User: How can a nanobody grip a site where charged side chains lie among greasy ones? Burying either kind beside an unsuitable partner has a cost. The target is a DUF930 domain-containing protein.

Target: MRKFLPAALSAFFLALQAFTPAFAIDANVMRQLNVLAPEERLEQRCDIEAMERIATEQKGMKPDKVIAYTFGDPEVGKNSIKASGAVFRSAGEWYKLKYKCQLKSDSLSIQSFDYRVGDKIPEEQWKKLYLYD

Starting nanobody: EVQLVESGGGLVQPGGSLRLSCAASGFTLGGPRRIGWVRRAPGKGEELVARIDTYSGSTYYADSVKGRFTISADISKNTAYLQMNSLRVEDTAVYYCARIGNLTTSGGRFDIWGQGTLVTVSS

Folding the sequences together gives this model.
């Protein structure tokens, strides 16, 4: 049954990922983040983490876009975000994504990051969801 | 072609008002949800002045402009606006309309920029 194997692997990696080192952020990306409003800065910092984690942990995935709000607005705290309606693009296909992200007090370093890759989004839905824009 | 075109800048005395417009073409403002105004004063970096989420209607304002500036969008005219009241000399800057895009591996936090419109506040 697929639900035991993929879910177990995702949960196992999510638990281990609480101990992974923080990724360095390119200076150009940092400059661009700093122009955003605080809420967007938090969201996009966590989107970067999602892309890095998916690329590292999900075989065959090379994410090049993450959108935190396609299926609903994220729940935002001071340095935390829960994006239950997110999506990402990999190799021209879009997938549902859920993530939880907590930053440290510097509002930059990751304290914790958990995610779950969901189903591929059928191409006939992309236009309505503003995907590929 | 995908464009943002600003208009409405000019010279105004302190305490005056201006309304900036940002006309979008090549895409619908209802699609990419977030559009904002960034300003650059002479010799200074970029400051996000205001941003609107065209889906929820939620807004953000820099502390320097809260209570004086209002951002809005009219989807039917594919245009965003910045109403600037009680203008001060320190509001003098080039004002850019910008779309907040989706993150890519190569960058692109603001993926479409207008040409800018100059606002000068002086007596």
């Amino acid at each position: 049954m697929r639900k035991f194997l993929p879910a177990a692997l995702s949960a196992f990696f999510l638990a281990l990922q609480a101990f992974t080192p923080a990724f360095a952020i390119d200076a150009n990306v940092m400059r661009q983040l700093n122009v955003l409003a605080p809420e967007e800065r938090l969201e996009q910092r966590c989107d970067i983490e999602a892309m890095e984690r998916i690329a590292t942990e999900q075989k065959g995935m090379k994410p090049d876009k993450v959108i935190a709000y396609t299926f609903g607005d994220p729940e935002v705290g001071k340095n935390s975000i829960k994006a239950s309606g997110a999506v990402f693009r990999s190799a021209g296909e879009w997938y549902k994504l859920k993530y939880k992200c907590q930053l440290k007090s510097d509002s930059l370093s990751i304290q914790s990051f958990d995610y779950r890759v969901g189903d591929k989004i059928p191409e006939e839905q992309w236009k309505k969801l503003y995907l590929y824009d | 072609e995908v464009q943002l075109v600003e208009s409405g800048g000019g010279l105004v005395q302190p305490g005056g008002s201006l309304r900036l417009s940002c006309a979008a073409s090549g895409f619908t403002l209802g699609g990419p949800r977030r559009i904002g105004w960034v300003r650059r004063a002479p010799g200074k970096g970029e400051e996000l002045v205001a941003r609107i989420d065209t889906y929820s209607g939620s807004t953000y304002y820099a502390d320097s402009v809260k209570g004086r500036f209002t951002i809005s969008a009219d989807i039917s005219k594919n245009t965003a606006y910045l109403q600037m009241n009680s203008l001060r000399v320190e509001d003098t800057a080039v004002y850019y309309c910008a779309r907040i895009g989706n993150l890519t591996t190569s960058g692109g936090r603001f993926d479409i920029w207008g040409q800018g419109t100059l606002v000068t506040v002086s007596s």

Expert: It has to balance charge pairing with close packing. All structures and binding changes here are computed from modelled interfaces, not measured. Numbering is sequential along each chain, with no antibody scheme, and mutations are always in the binder.

User: What does Gly101Arg do in CDR3?

Expert: Gly101 only grazes target Gln44. The mutation is expected to hurt badly, and no reliable binding pose emerges. There may be too little room for a long side chain.

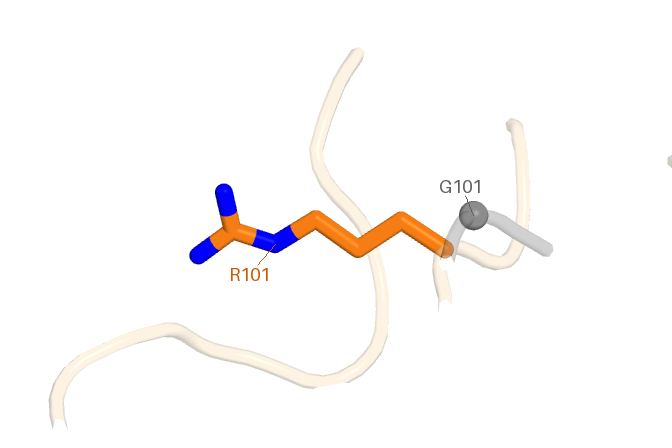
Gly101Arg, with the old residue gray and the new orange; target residues, blue in close-ups, are too distant to draw here. Throughout, dashed lines are the polar contacts of just the one model drawn; some don't hold up in repeat predictions, and the text doesn't count them.

User: And Arg33Lys, in CDR1?

Expert: Arg33 lies against target Tyr69 and forms a salt bridge with Asp73. Lysine is expected to hurt greatly, leaving the pose uncertain. The charge is unchanged, so arginine's reach or shape may matter in this sequence.

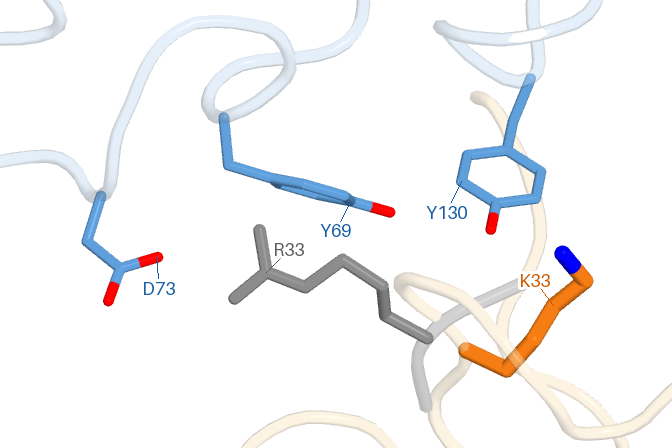
Arg33Lys beside target Tyr69, Asp73 and Tyr130.

User: What about Leu103Phe?

Expert: Leu103, in CDR3, touches Ile48 and Met51 on a target helix. Phenylalanine is expected to help, and this design becomes the parent sequence. The ring keeps those partners and reaches target Val29, while its backbone hydrogen-bonds to Gln44. It probably fills this hydrophobic patch more fully.

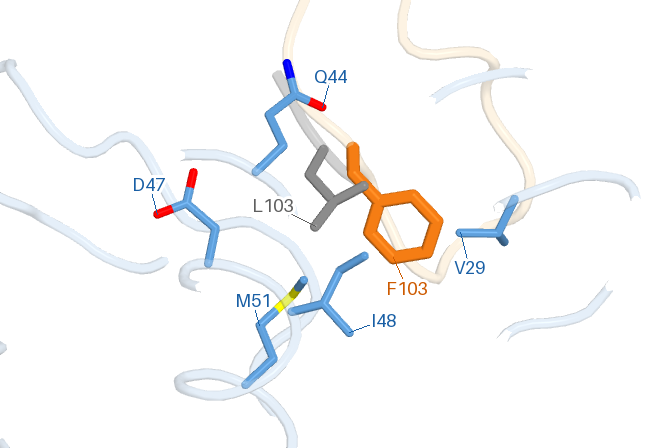
Leu103Phe among target Val29, Gln44, Ile48 and Met51.

User: How does Arg51His compare with that parent?

Expert: Arg51, in CDR2, makes a salt bridge with target Glu40. Histidine is expected to hurt severely, with no dependable pose. Shorter and mostly neutral, it probably cannot sustain the pairing.

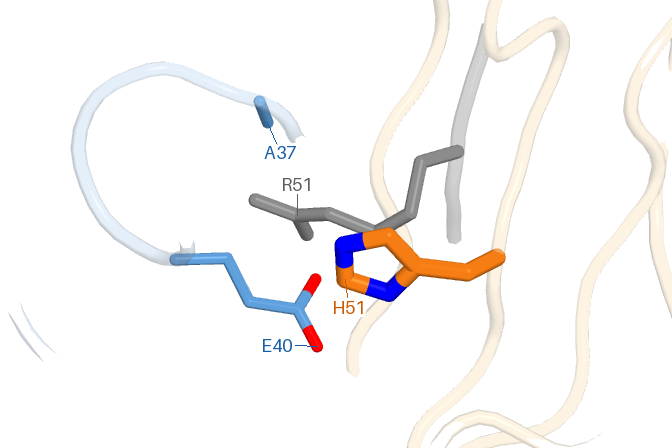
Arg51His near target Ala37 and Glu40.

User: And Arg34His?

Expert: Arg34, in CDR1, pairs with target Glu40 and Glu43 and rests against Tyr69. This mutation is also expected to hurt greatly. The complex cannot be placed with confidence, plausibly because those acids lose their positive partner.

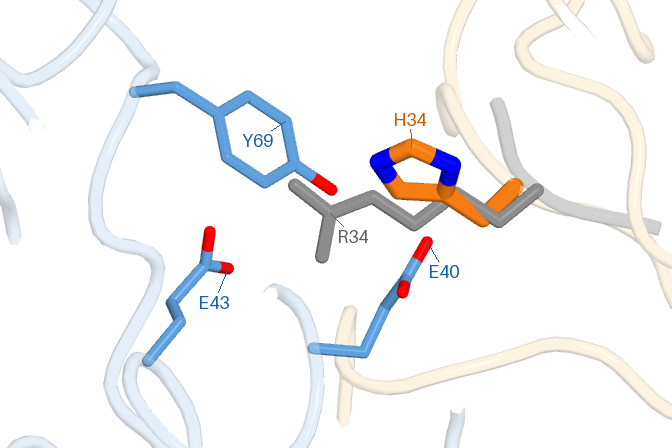
Arg34His with target Glu40, Glu43 and Tyr69.

User: What happens with Arg109Leu?

Expert: In the parent sequence, Arg109 of CDR3 sits near target Arg31, another positive charge. Leucine is expected to help and is carried forward. It nestles against target Gln32, Leu33 and Gln44, with a backbone hydrogen bond to Gln32, while binder Glu46 gains a salt bridge to target Arg31. Relieved repulsion and better packing may both contribute.

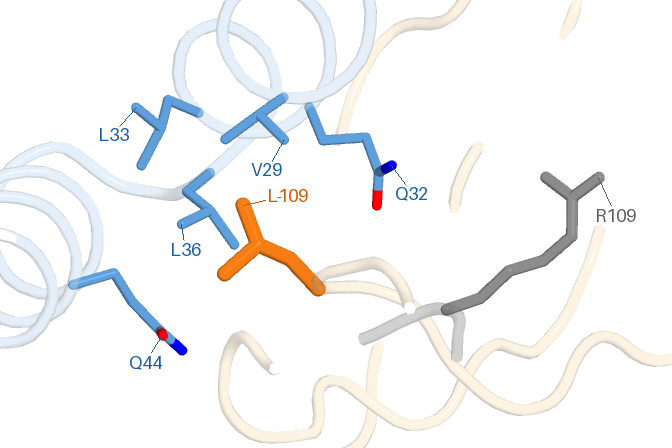
Arg109Leu, with the old binder overlaid on the new pose, near target Gln32, Leu33, Leu36 and Gln44.

User: What of Arg51Ala?

Expert: Arg51 still pairs with target Glu40 and lies against it. Alanine is expected to hurt badly. It holds no consistent contact, which suggests, as histidine does, that this position needs a long, positive side chain.

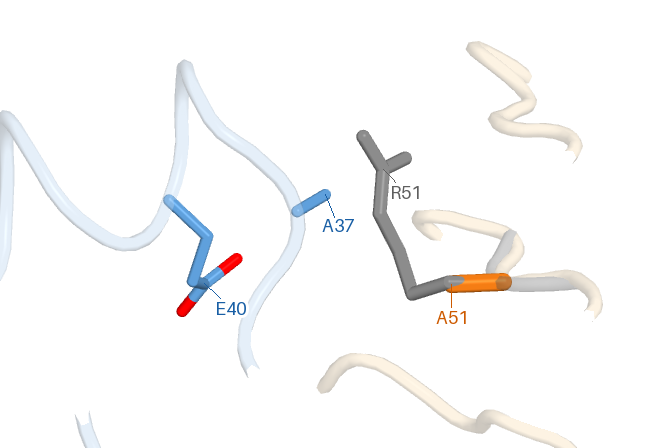
Arg51Ala near target Ala37 and Glu40.

User: And Asn102Phe/Thr104Ser together?

Expert: Asn102 touches target Lys65 and Ile67 and hydrogen-bonds to Tyr69; Thr104 also meets Lys65. The pair is expected to make little difference, so the parent stays. Phe102 retains the Ile67 contact, and Ser104 just brushes target Asp64. The contacts do not explain why the losses cost so little.

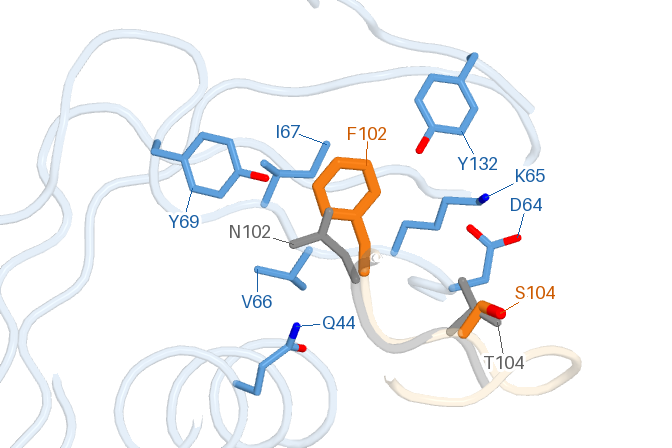
Asn102Phe/Thr104Ser beside target Asp64, Lys65, Ile67 and Tyr69.

User: What about Thr104Pro?

Expert: Thr104 leans on Lys65 in a target strand. Proline is expected to hurt. It contacts target Ile48 and Met51 instead, and although the loop gains other contacts, binder Phe103 loses target Val29 and its hydrogen bond to Gln44. Proline's rigid backbone may reshape the loop unfavorably.

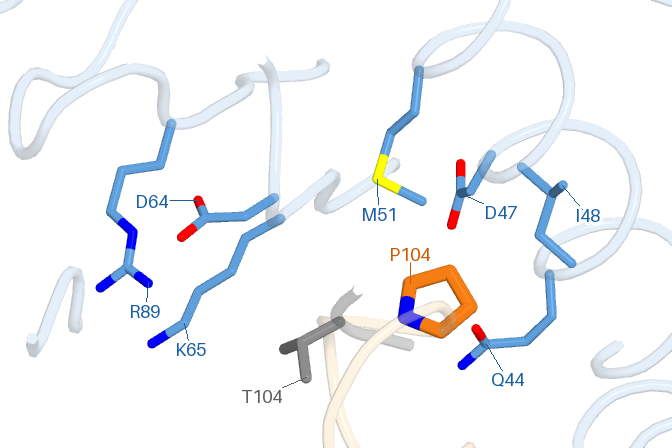
Thr104Pro among target Ile48, Met51, Asp64 and Lys65.

User: How does Arg34His fare in the current parent sequence?

Expert: Arg34 has the same target partners, Glu40, Glu43 and Tyr69. Again histidine is expected to hurt greatly. This time it touches and hydrogen-bonds to Glu40, apparently a poor substitute for the salt bridges.

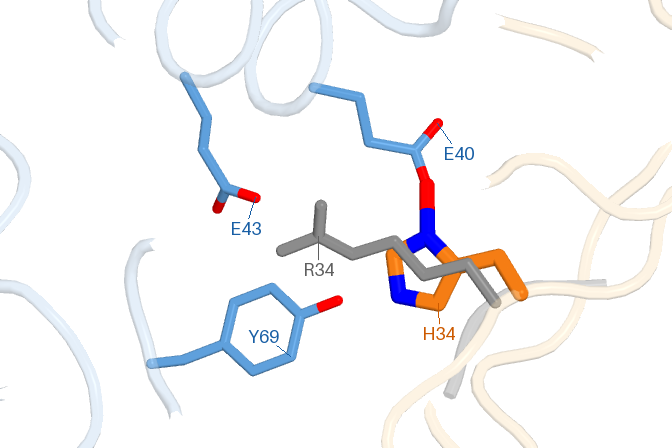
Arg34His beside target Glu40, Glu43 and Tyr69.

User: And Ile100Phe?

Expert: Ile100, in CDR3, rests on target Leu36. The mutation is expected to hurt severely. Phenylalanine still reaches Leu36, but binder Gly101 loses its hydrogen bond to target Gln44, and binder Thr105 lets go of target Asp64. The bulkier ring may displace the loop.

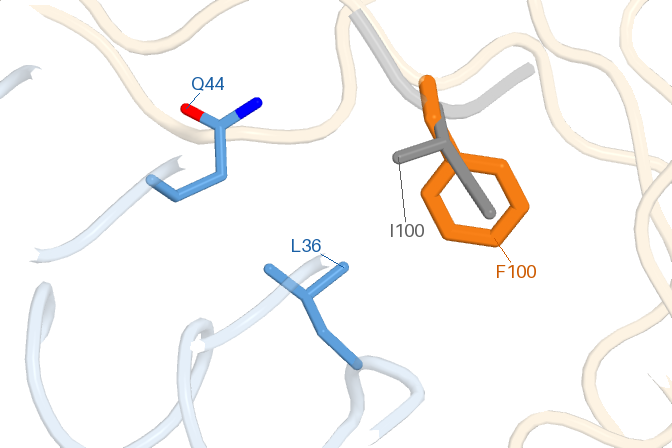
Ile100Phe near target Leu36 and Gln44.

User: What does Arg34Ser/Ile100Val do?

Expert: Arg34 bridges to target Glu40 and Glu43, while Ile100 covers target Leu36. Together the mutations are expected to hurt badly, and no trustworthy pose results. Losing arginine is a plausible cause, though valine's share cannot be separated.

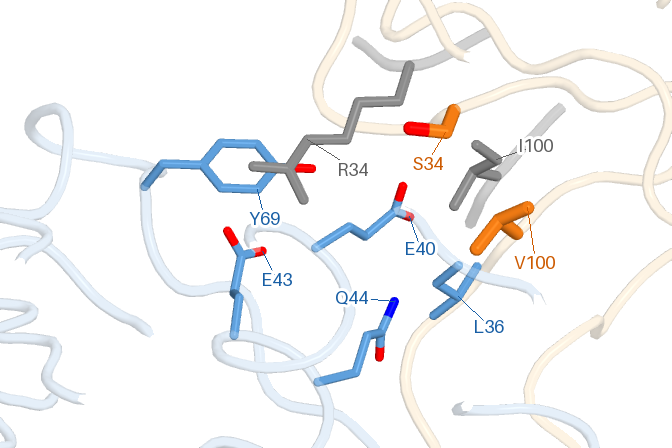
Arg34Ser/Ile100Val with target Leu36, Glu40, Glu43 and Tyr69.

User: What about Gly31Tyr/Phe103Tyr?

Expert: Gly31, in CDR1, hardly reaches target Tyr130, and Phe103 sits on target Val29, Ile48 and Met51. The combination is expected to help and becomes the parent sequence. Tyr31 lies against Tyr130 and hydrogen-bonds to the backbone of target Lys127, Tyr103 keeps phenylalanine's contacts, and binder Pro32 and Asn102 engage target Tyr132. The wider interface may explain the gain, but neither mutation can be credited alone.

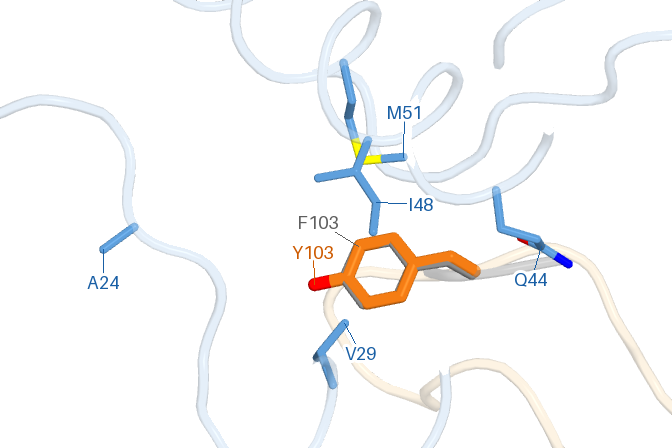
Phe103Tyr among target Val29, Gln44, Ile48 and Met51.

User: And Phe110Asn?

Expert: Phe110, in CDR3, contacts target Gln32, Val35 and Leu36. Binding is expected to stay about the same, and the parent is retained. Asparagine only skims Gln32 and binder Glu46 loses its salt bridge, but binder Thr105 regains target Asp64, perhaps compensating.

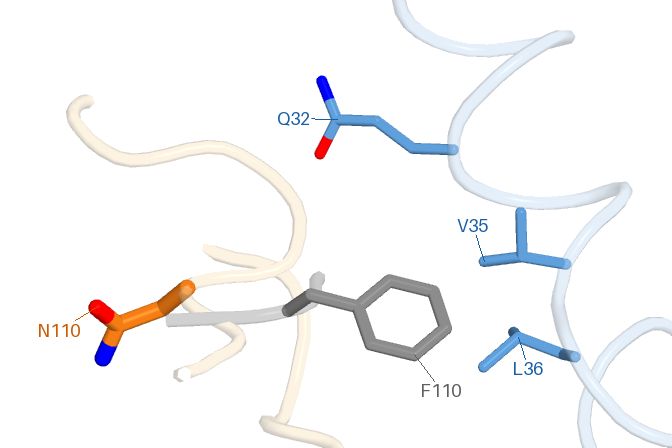
Phe110Asn beside target Gln32, Val35 and Leu36.

User: How does Arg34Asn/Tyr103Leu fare?

Expert: Arg34 pairs with target Glu40 and Glu43, and Tyr103 covers the hydrophobic patch around target Ile48. This change is expected to hurt greatly, leaving no convincing pose. It removes both a charge and a ring, and either loss could contribute.

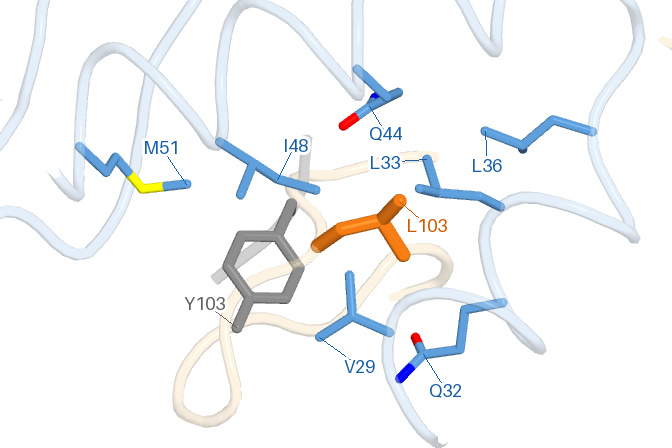
Tyr103Leu near target Val29, Gln44, Ile48 and Met51.

User: What of Tyr31Arg?

Expert: Binder Tyr31 touches target Tyr130 and bonds to the Lys127 backbone. Little change is expected, so tyrosine stays. Arginine loses the hydrogen bond but still lies along Tyr130, suggesting that this bond is dispensable.

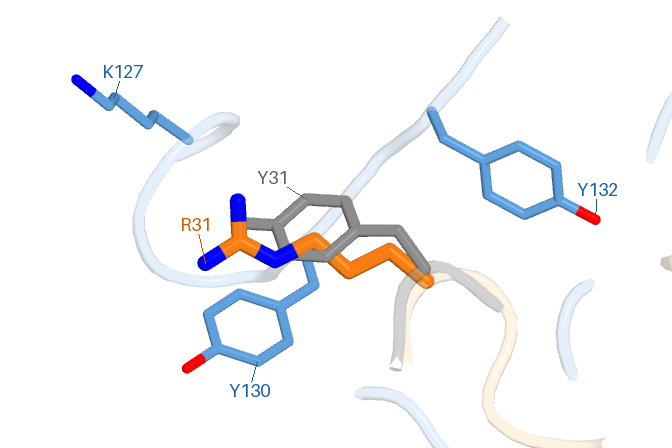
Tyr31Arg with target Lys127, Tyr130 and Tyr132.

User: And Arg33Lys/Leu109Ile?

Expert: Arg33 meets target Tyr69 and Asp73, while Leu109 touches target Gln32, Leu33, Leu36 and Gln44. The pair is expected to be roughly neutral and is not kept. Isoleucine preserves leucine's contacts, whereas lysine finds no lasting partner. Arg33Lys is far more costly in the starting sequence, so contacts added since may make that salt bridge less necessary, though an effect of isoleucine cannot be excluded.

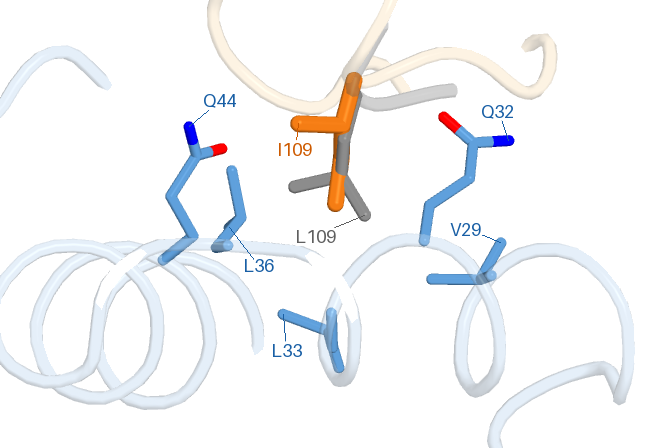
Leu109Ile among target Gln32, Leu33, Leu36 and Gln44.

User: Which design comes out best overall?

Expert: The one carrying Gly31Tyr/Leu103Tyr/Arg109Leu. It is predicted to bind far better than the start, with a confidently modelled interface.

Its sequence: EVQLVESGGGLVQPGGSLRLSCAASGFTLGYPRRIGWVRRAPGKGEELVARIDTYSGSTYYADSVKGRFTISADISKNTAYLQMNSLRVEDTAVYYCARIGNYTTSGGLFDIWGQGTLVTVSS

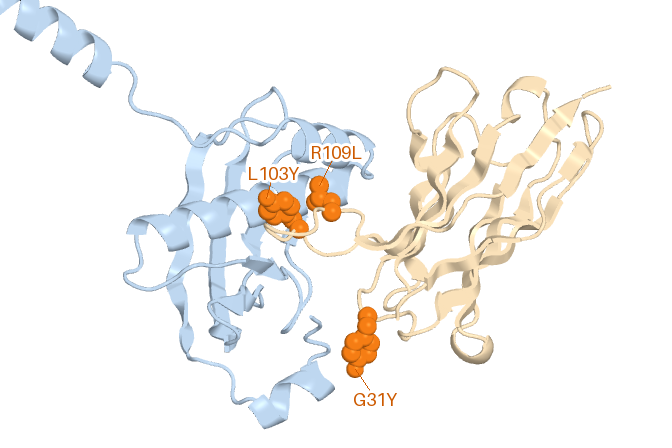
The whole final complex, with the target pale blue, the binder pale orange and side chains that differ from the start as orange spheres.

User: So what does this target want from a binder?

Expert: The predictions favor arginines at binder positions 34 and 51, both facing target Glu40, with Arg34 also reaching Glu43. Every design that replaces either fares much worse. They also favor an aromatic ring at 103 over target Val29, Ile48 and Met51, and an aliphatic side chain such as leucine at 109. A large residue at binder position 31, against target Tyr130, may add to the interface.

Binder positions 102 and 110 appear more forgiving, while the need for Arg33 seems to depend on the rest of the sequence. In CDR3, the predictions favor keeping Ile100 and Gly101 and avoiding extra bulk there, proline at 104, and a positive charge at 109 beside target Arg31.